# Designing a minibinder for an archaeal YokE-like PH domain

The target is the YokE-like PH domain-containing protein from Candidatus Bathyarchaeota archaeon.

Target sequence: MEENEMKETLQEIYIIAKDKNLKIRFFFKGVRYILCINGLIRARDKNFNIVPWSLAFGSKTPYSVLQTISIEKIEVENKDGDIMIFEKLDELISWLKKIRYEK

Starting binder: MPRRRITPEERRRLRRAARELREGRASLREVRRRLRRVLRRVAREVSSEEAREAAAEIAAYLADAARGFEDLPFQYRGLIEVLEELADA

The two are predicted to dock like this:
């Protein structure tokens, strides 16, 4: 996926997550840090402690992280604390688009 | 140690920062400088876990922005909103 396409995808994920009060956590294969979306896109360690972005991912942008590091799993937590798990970004995107229009 | 809430002065500073960002009158570097002590105190001392986490996340975001980390334009609105939410917590 090209960088510009990933930027648009991440923006869409962020907007839907904010609108639906979702917390999203990206876990990566062989990486001890996670990318979290909760009002802001931030890095955390696997104990969910906030860490500086540069410590976790260096100079990579969030879209570069999603583009270049293999995803292990994606957790989505709703406002009630229910957690859904996705293995691929495309699955997450498809699901987010479906719920975007639900009442 | 007595538990604490966000003080009225701290709320005013958070709201002012959000307003100045919304109106384009302050840079992220300036906001970081002005809010550093407020966010640090809230993250360490306020009894609400949600407020402590929000303050810590905002502080970390602003620190990364001050080092020249390229911000995502769509997150600028998000920063303004979380500052407003913290001010109203």

All structures and effects on binding described here are computed, not measured.

## The binder's loop and its flanking helices

Q: Binder loop residue L72 rests against the target's P62 and Y63. What does L72Q do?

A: Predicted affinity is about the same, and the starting design remains the current lead. Glutamine keeps both contacts and adds a hydrogen bond to Y63, which may offset its less hydrophobic character.

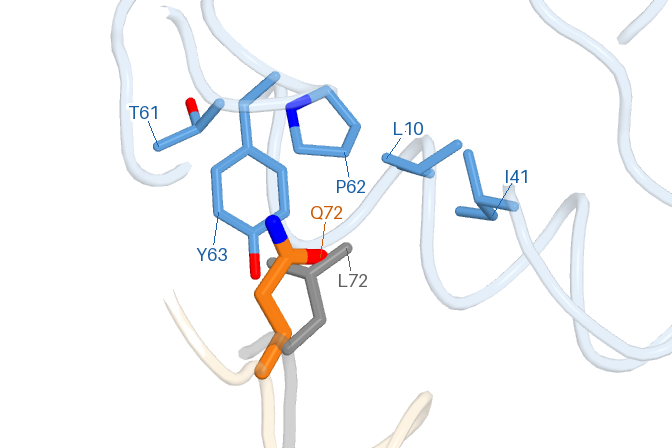
L72Q near target P62 and Y63, with the old side chain gray, the new one orange and target residues blue. Each close-up shows one of several predicted models, with close polar atoms joined by dashes; a bond that most other predictions lack is treated as absent in the text.

Q: On binder helix 3, Y61 lies against target L40. How does Y61L fare?

A: It is expected to reduce affinity and is dropped. The mutant has no reliably modelled binding mode, so the cause is uncertain. In this background, the smaller leucine may give too little support.

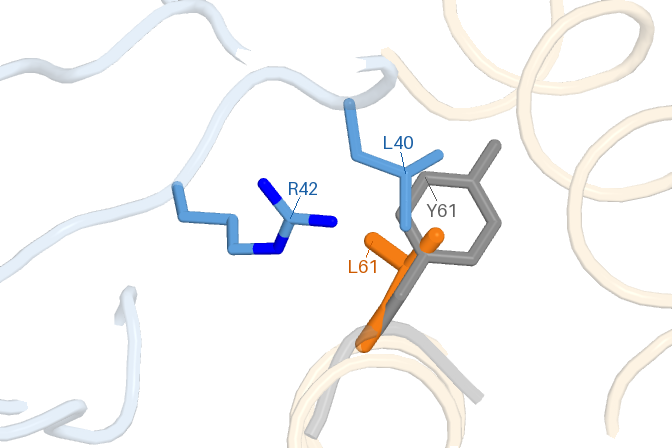
Y61L beside target L40 and R42.

Q: G78, on binder helix 4, just grazes the target's Y14, G39 and L40. What follows from G78N?

A: A predicted loss, so glycine stays. The complex cannot be modelled with confidence, but asparagine plausibly crowds a spot where the helix passes close to the target.

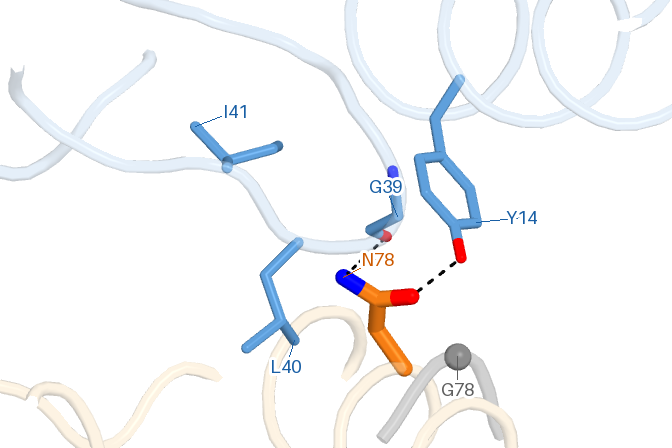
G78N among target Y14, G39, L40 and I41.

Q: Binder E53, on helix 3, forms a salt bridge with target R44. What is the effect of E53D?

A: The substitution is expected to enhance affinity, and this mutant becomes the current lead. Aspartate makes the same salt bridge, so the contacts alone do not explain the gain. Its shorter side chain may give up less freedom on binding.

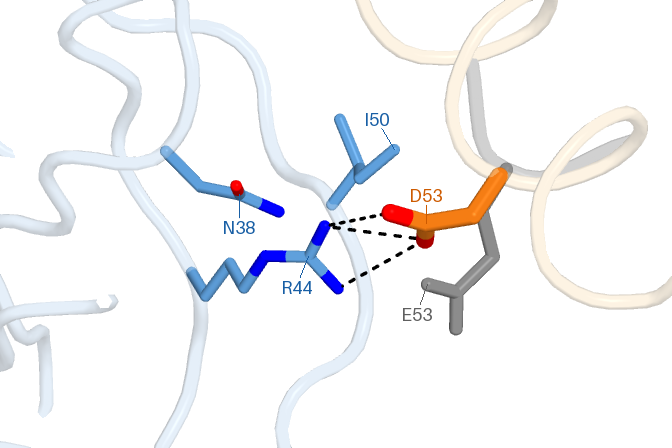
E53D with target N38, R44 and I50.

Q: In the binder, loop residue F69 packs against target W53 and P62, while Y76 on helix 4 has no consistent partner on the target. What about F69Y+Y76H?

A: The pair brings a predicted gain, and both are carried forward. Y69 only brushes target S54 and G58, and H76 makes no lasting contact either. These contacts do not account for the improvement, and neither substitution can be credited alone.

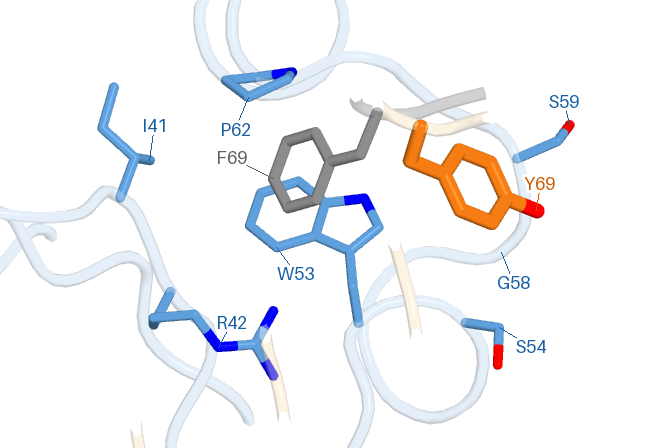
F69Y near target W53, S54, G58 and P62.

## Binder helix 4 and the facing target helix

Q: Binder E81, on helix 4, makes a salt bridge to target K18. How does E81W compare with the current lead?

A: Expected affinity hardly moves, and E81 is kept. Tryptophan lies against K18, suggesting that packing on the lysine's hydrocarbon stem can stand in for the charge pair.

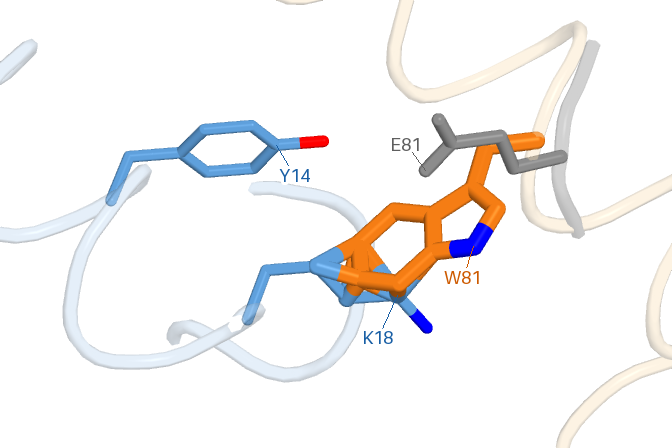
E81W beside target Y14 and K18.

Q: F74, on binder helix 4, nestles among target L10, Q11, Y14 and I41. What happens with F74S?

A: A large predicted loss rules it out. Serine reaches only Y14, and binder L72 also loses its contact with target P62. The phenyl ring probably fills a largely hydrophobic pocket and helps seat the neighbouring loop.

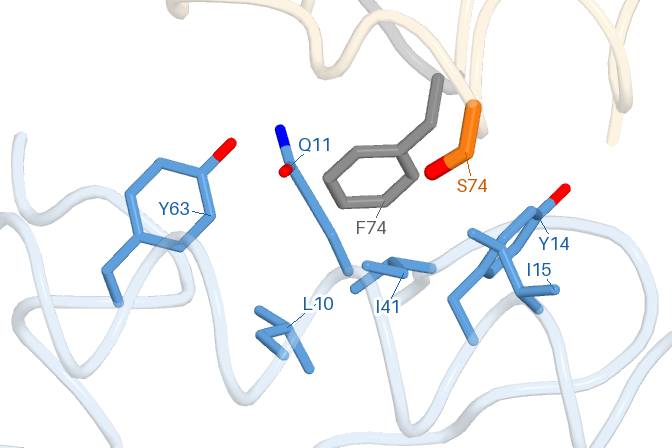
F74S among target L10, Q11, Y14 and I41.

## The target's strand and adjoining loop

Q: Binder D64, on helix 3, forms a salt bridge with target R42, packs against target W53 and hydrogen-bonds to its backbone. Binder Q75, on helix 4, touches target L40 and I41 and hydrogen-bonds to the I41 backbone. What does D64E+Q75E do?

A: It is expected to reduce affinity sharply and is discarded. No dependable complex emerges. A longer acid at 64 could disturb the polar geometry, and glutamate at 75 lacks glutamine's hydrogen-bond donor, but the two effects cannot be separated.

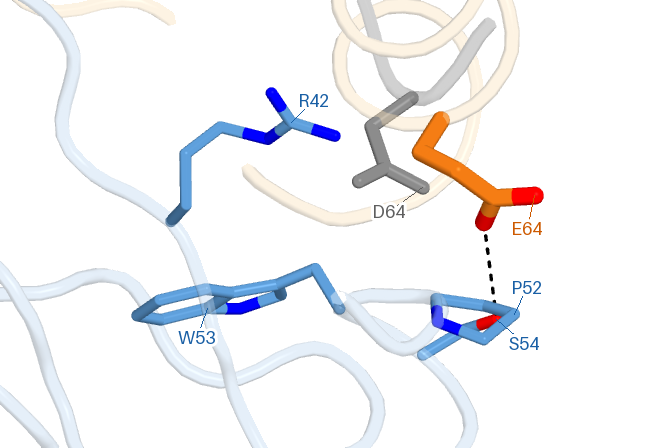
D64E near target R42, P52, W53 and S54.

Q: A60, on binder helix 3, makes only glancing contact with target R42 and I50. What comes of A60Q?

A: A predicted gain makes this mutant the current lead. Glutamine stretches along target I50, V51 and P52, and binder D64 gains packing against R42. The longer side chain seems to cover loop surface that alanine cannot reach.

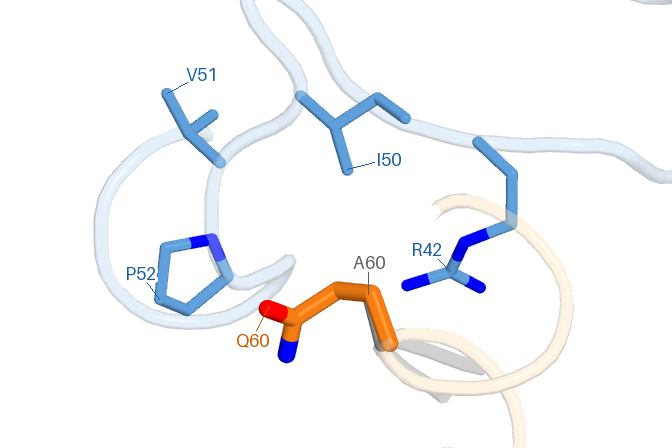
A60Q with target R42, I50, V51 and P52.

Q: Binder D64 now packs against target R42 and W53, keeping its salt bridge and backbone hydrogen bond. How does D64Q fare?

A: The predicted loss is large, so aspartate stays. The mutant cannot be placed reliably on the target. Glutamine is both neutral and longer, and the site likely depends on aspartate's charge, its short reach, or both.

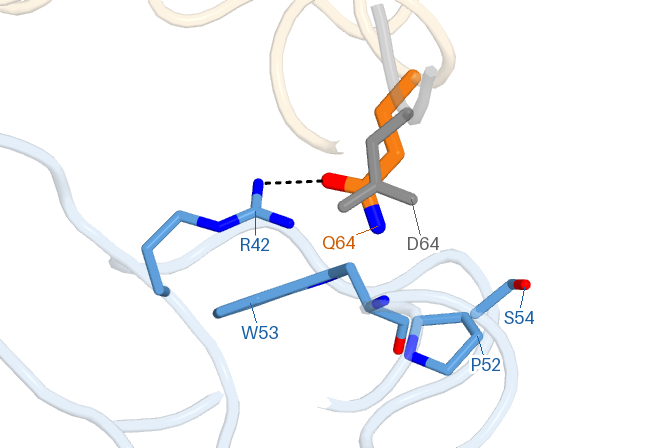
D64Q beside target R42 and W53.

Q: Binder E57, on helix 3, lies against target R42, R44 and I50 and forms a salt bridge with R44. What is the result of E57A?

A: It is expected to enhance affinity and joins the current lead. Alanine keeps only the I50 contact. Elsewhere, binder Q75 picks up target Y14, while binder D64 loses its packing against R42. The contacts offer no clear explanation. With binder D53 already paired to R44, a second acid may cost more in lost hydration than it returns.

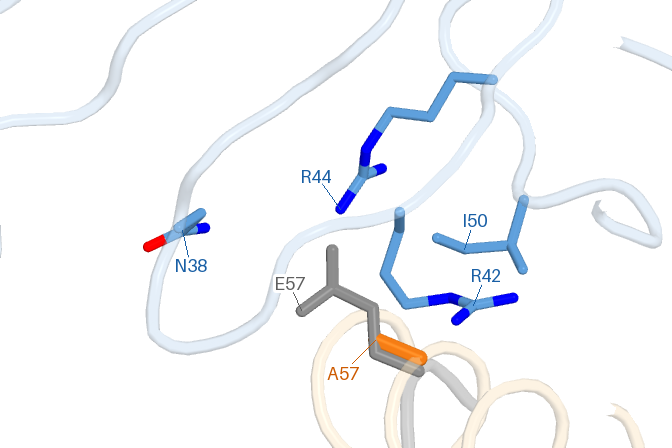
E57A near target R42, R44 and I50.

Q: Binder Q60 covers target I50, V51 and P52, and binder Y61 now touches target L40 and R42. What does Q60S+Y61L do?

A: The pair gives a predicted loss and is not kept. S60 hydrogen-bonds to R42 through both backbone and side chain, and L61 still touches L40 and R42. However, position 60 no longer packs on the target loop, binder A57 leaves I50, and binder L72 leaves target P62 and Y63. The new bonds apparently do not make up for the lost packing.

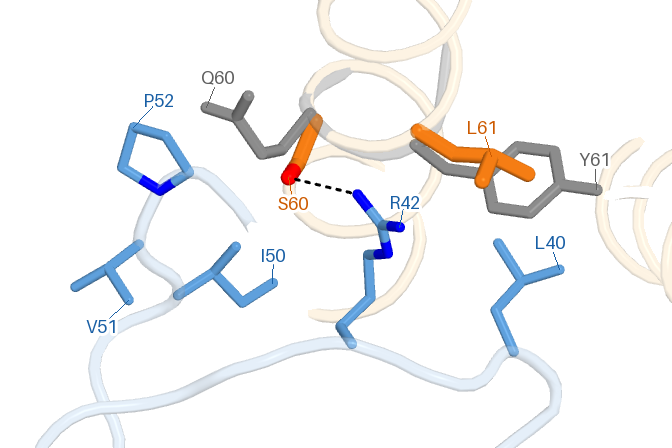
Q60S+Y61L with target L40, R42, I50, V51 and P52.

Q: With binder Y61 resting on target L40 and R42 in the current lead, what does Y61L do alone?

A: This time predicted affinity is essentially unchanged, and tyrosine is retained. Leucine keeps both contacts. This points to Q60S, alone or in combination, as the source of the preceding loss. Since Y61L is a predicted loss in the starting design, the substitutions adopted since then may have made the interface more tolerant.

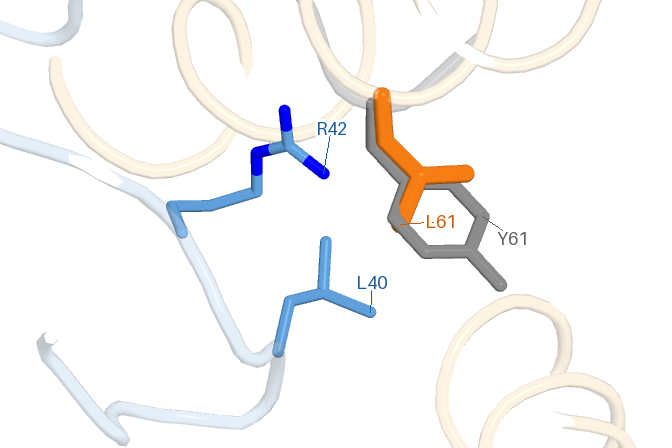
Y61L next to target L40 and R42.

## Around target L40 and I41 and the binder's loop

Q: Binder F74 still sits among target L10, Q11, Y14 and I41. How does F74Q compare?

A: It is expected to reduce affinity greatly, and phenylalanine remains. No trustworthy binding mode is found. Glutamine is larger than serine yet also fares badly, suggesting that the pocket needs hydrophobic bulk or a ring.

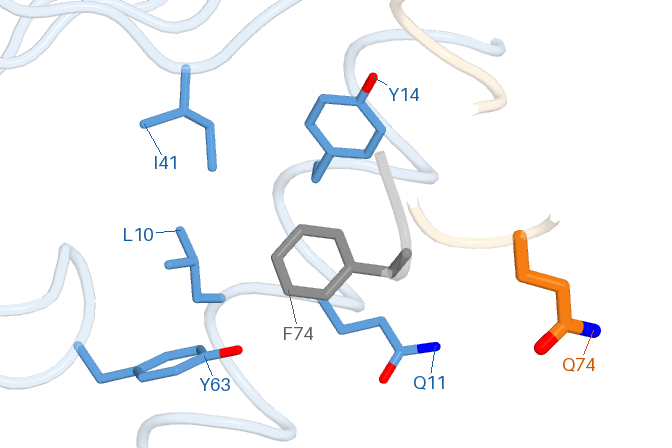
F74Q laid onto the earlier design's pose, near target L10, Q11, Y14 and I41.

Q: Binder loop residue E70 has no persistent contact with the target. What follows from the charge reversal E70R?

A: Neither a gain nor a loss is predicted, so the current lead stands. Arginine also finds no stable partner, which probably explains why charge matters little here.

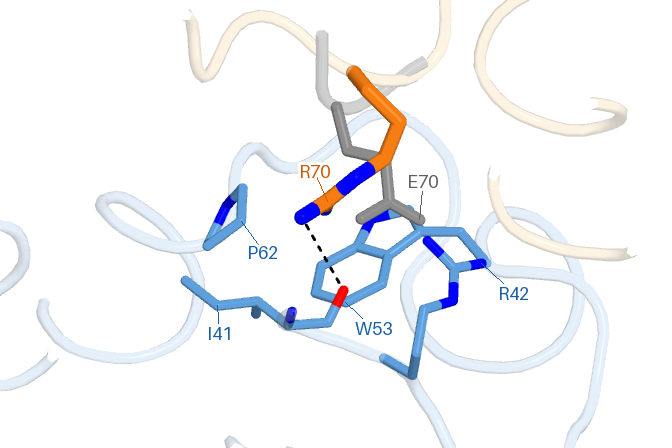
E70R with target I41, R42, W53 and P62.

Q: On binder helix 4, L79 lightly touches target L40, and E81 pairs with target K18. What is the effect of L79E+E81L?

A: The mutant shows a large predicted loss and is set aside. Its placement on the target is uncertain. Because E81W gives up the salt bridge at little cost, a charge at the possibly buried position 79 is the likelier cause, though neither substitution is tested alone.

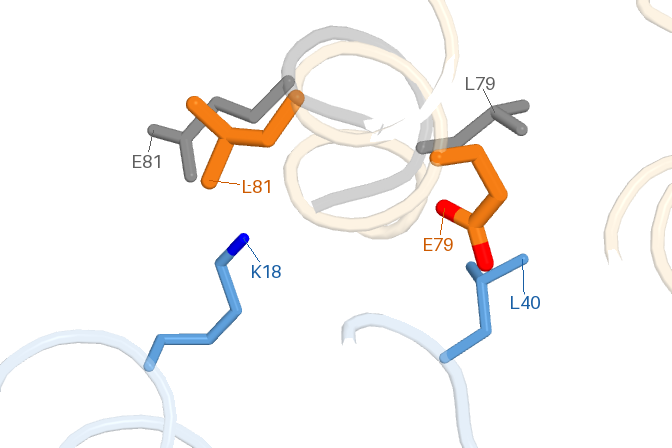
L79E+E81L laid onto the earlier design's pose, with target K18 and L40.

Q: Binder Y61 packs against target L40 and R42. What does Y61E do?

A: A steep drop in affinity is predicted, so Y61 stays. No convincing complex is modelled. Although R42 is positive, glutamate probably pays heavily for placing a charge against nonpolar L40 and near binder D64, a cost that leucine avoids.

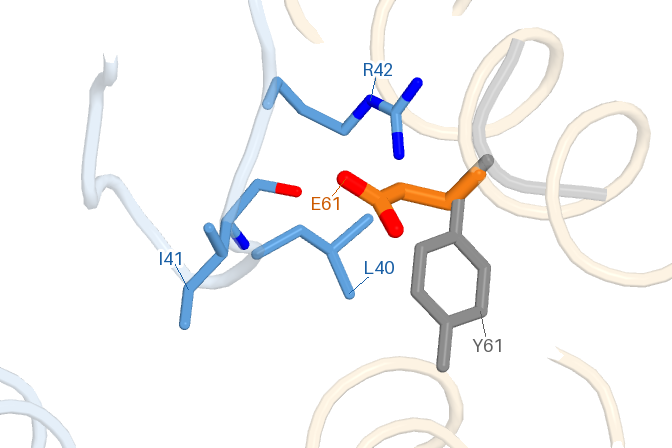
Y61E laid onto the earlier design's pose, beside target L40, I41 and R42.

## The whole interface

The best design carries E53D+E57A+A60Q+F69Y+Y76H. Its interface is modelled with confidence, and it shows a large predicted gain over the start.

Final binder: MPRRRITPEERRRLRRAARELREGRASLREVRRRLRRVLRRVAREVSSEEARDAAAAIAQYLADAARGYEDLPFQHRGLIEVLEELADA

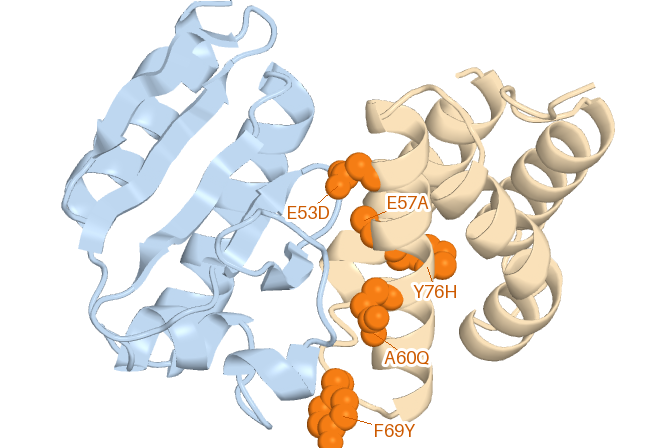
The final complex, with the target pale blue, the binder pale orange and side chains that differ from the start as orange spheres.

The predictions favor a binder with two anchors. One is phenylalanine at 74, set among target L10, Q11, Y14 and I41. The other is aspartate at 64, engaging target R42 and the W53 backbone. Binder position 61 suits a hydrophobic side chain against target L40, with tyrosine more dependable than leucine.

Along binder helix 3, they favor aspartate at 53 for target R44, alanine at 57 against target I50, and glutamine at 60 along target I50 to P52. On helix 4, the best design keeps Q75 bonded to the target's I41 backbone and the untested V82 against target G39 and L40. Binder Y69 and H76 are supported only as a pair, while positions 70, 72 and 81 each tolerate the one substitution tried alone.

In the binder, the predictions argue against polar residues at 74, glutamine at 64, an acid at 61 and asparagine in place of G78, as well as the pairs D64E+Q75E, L79E+E81L and Q60S+Y61L.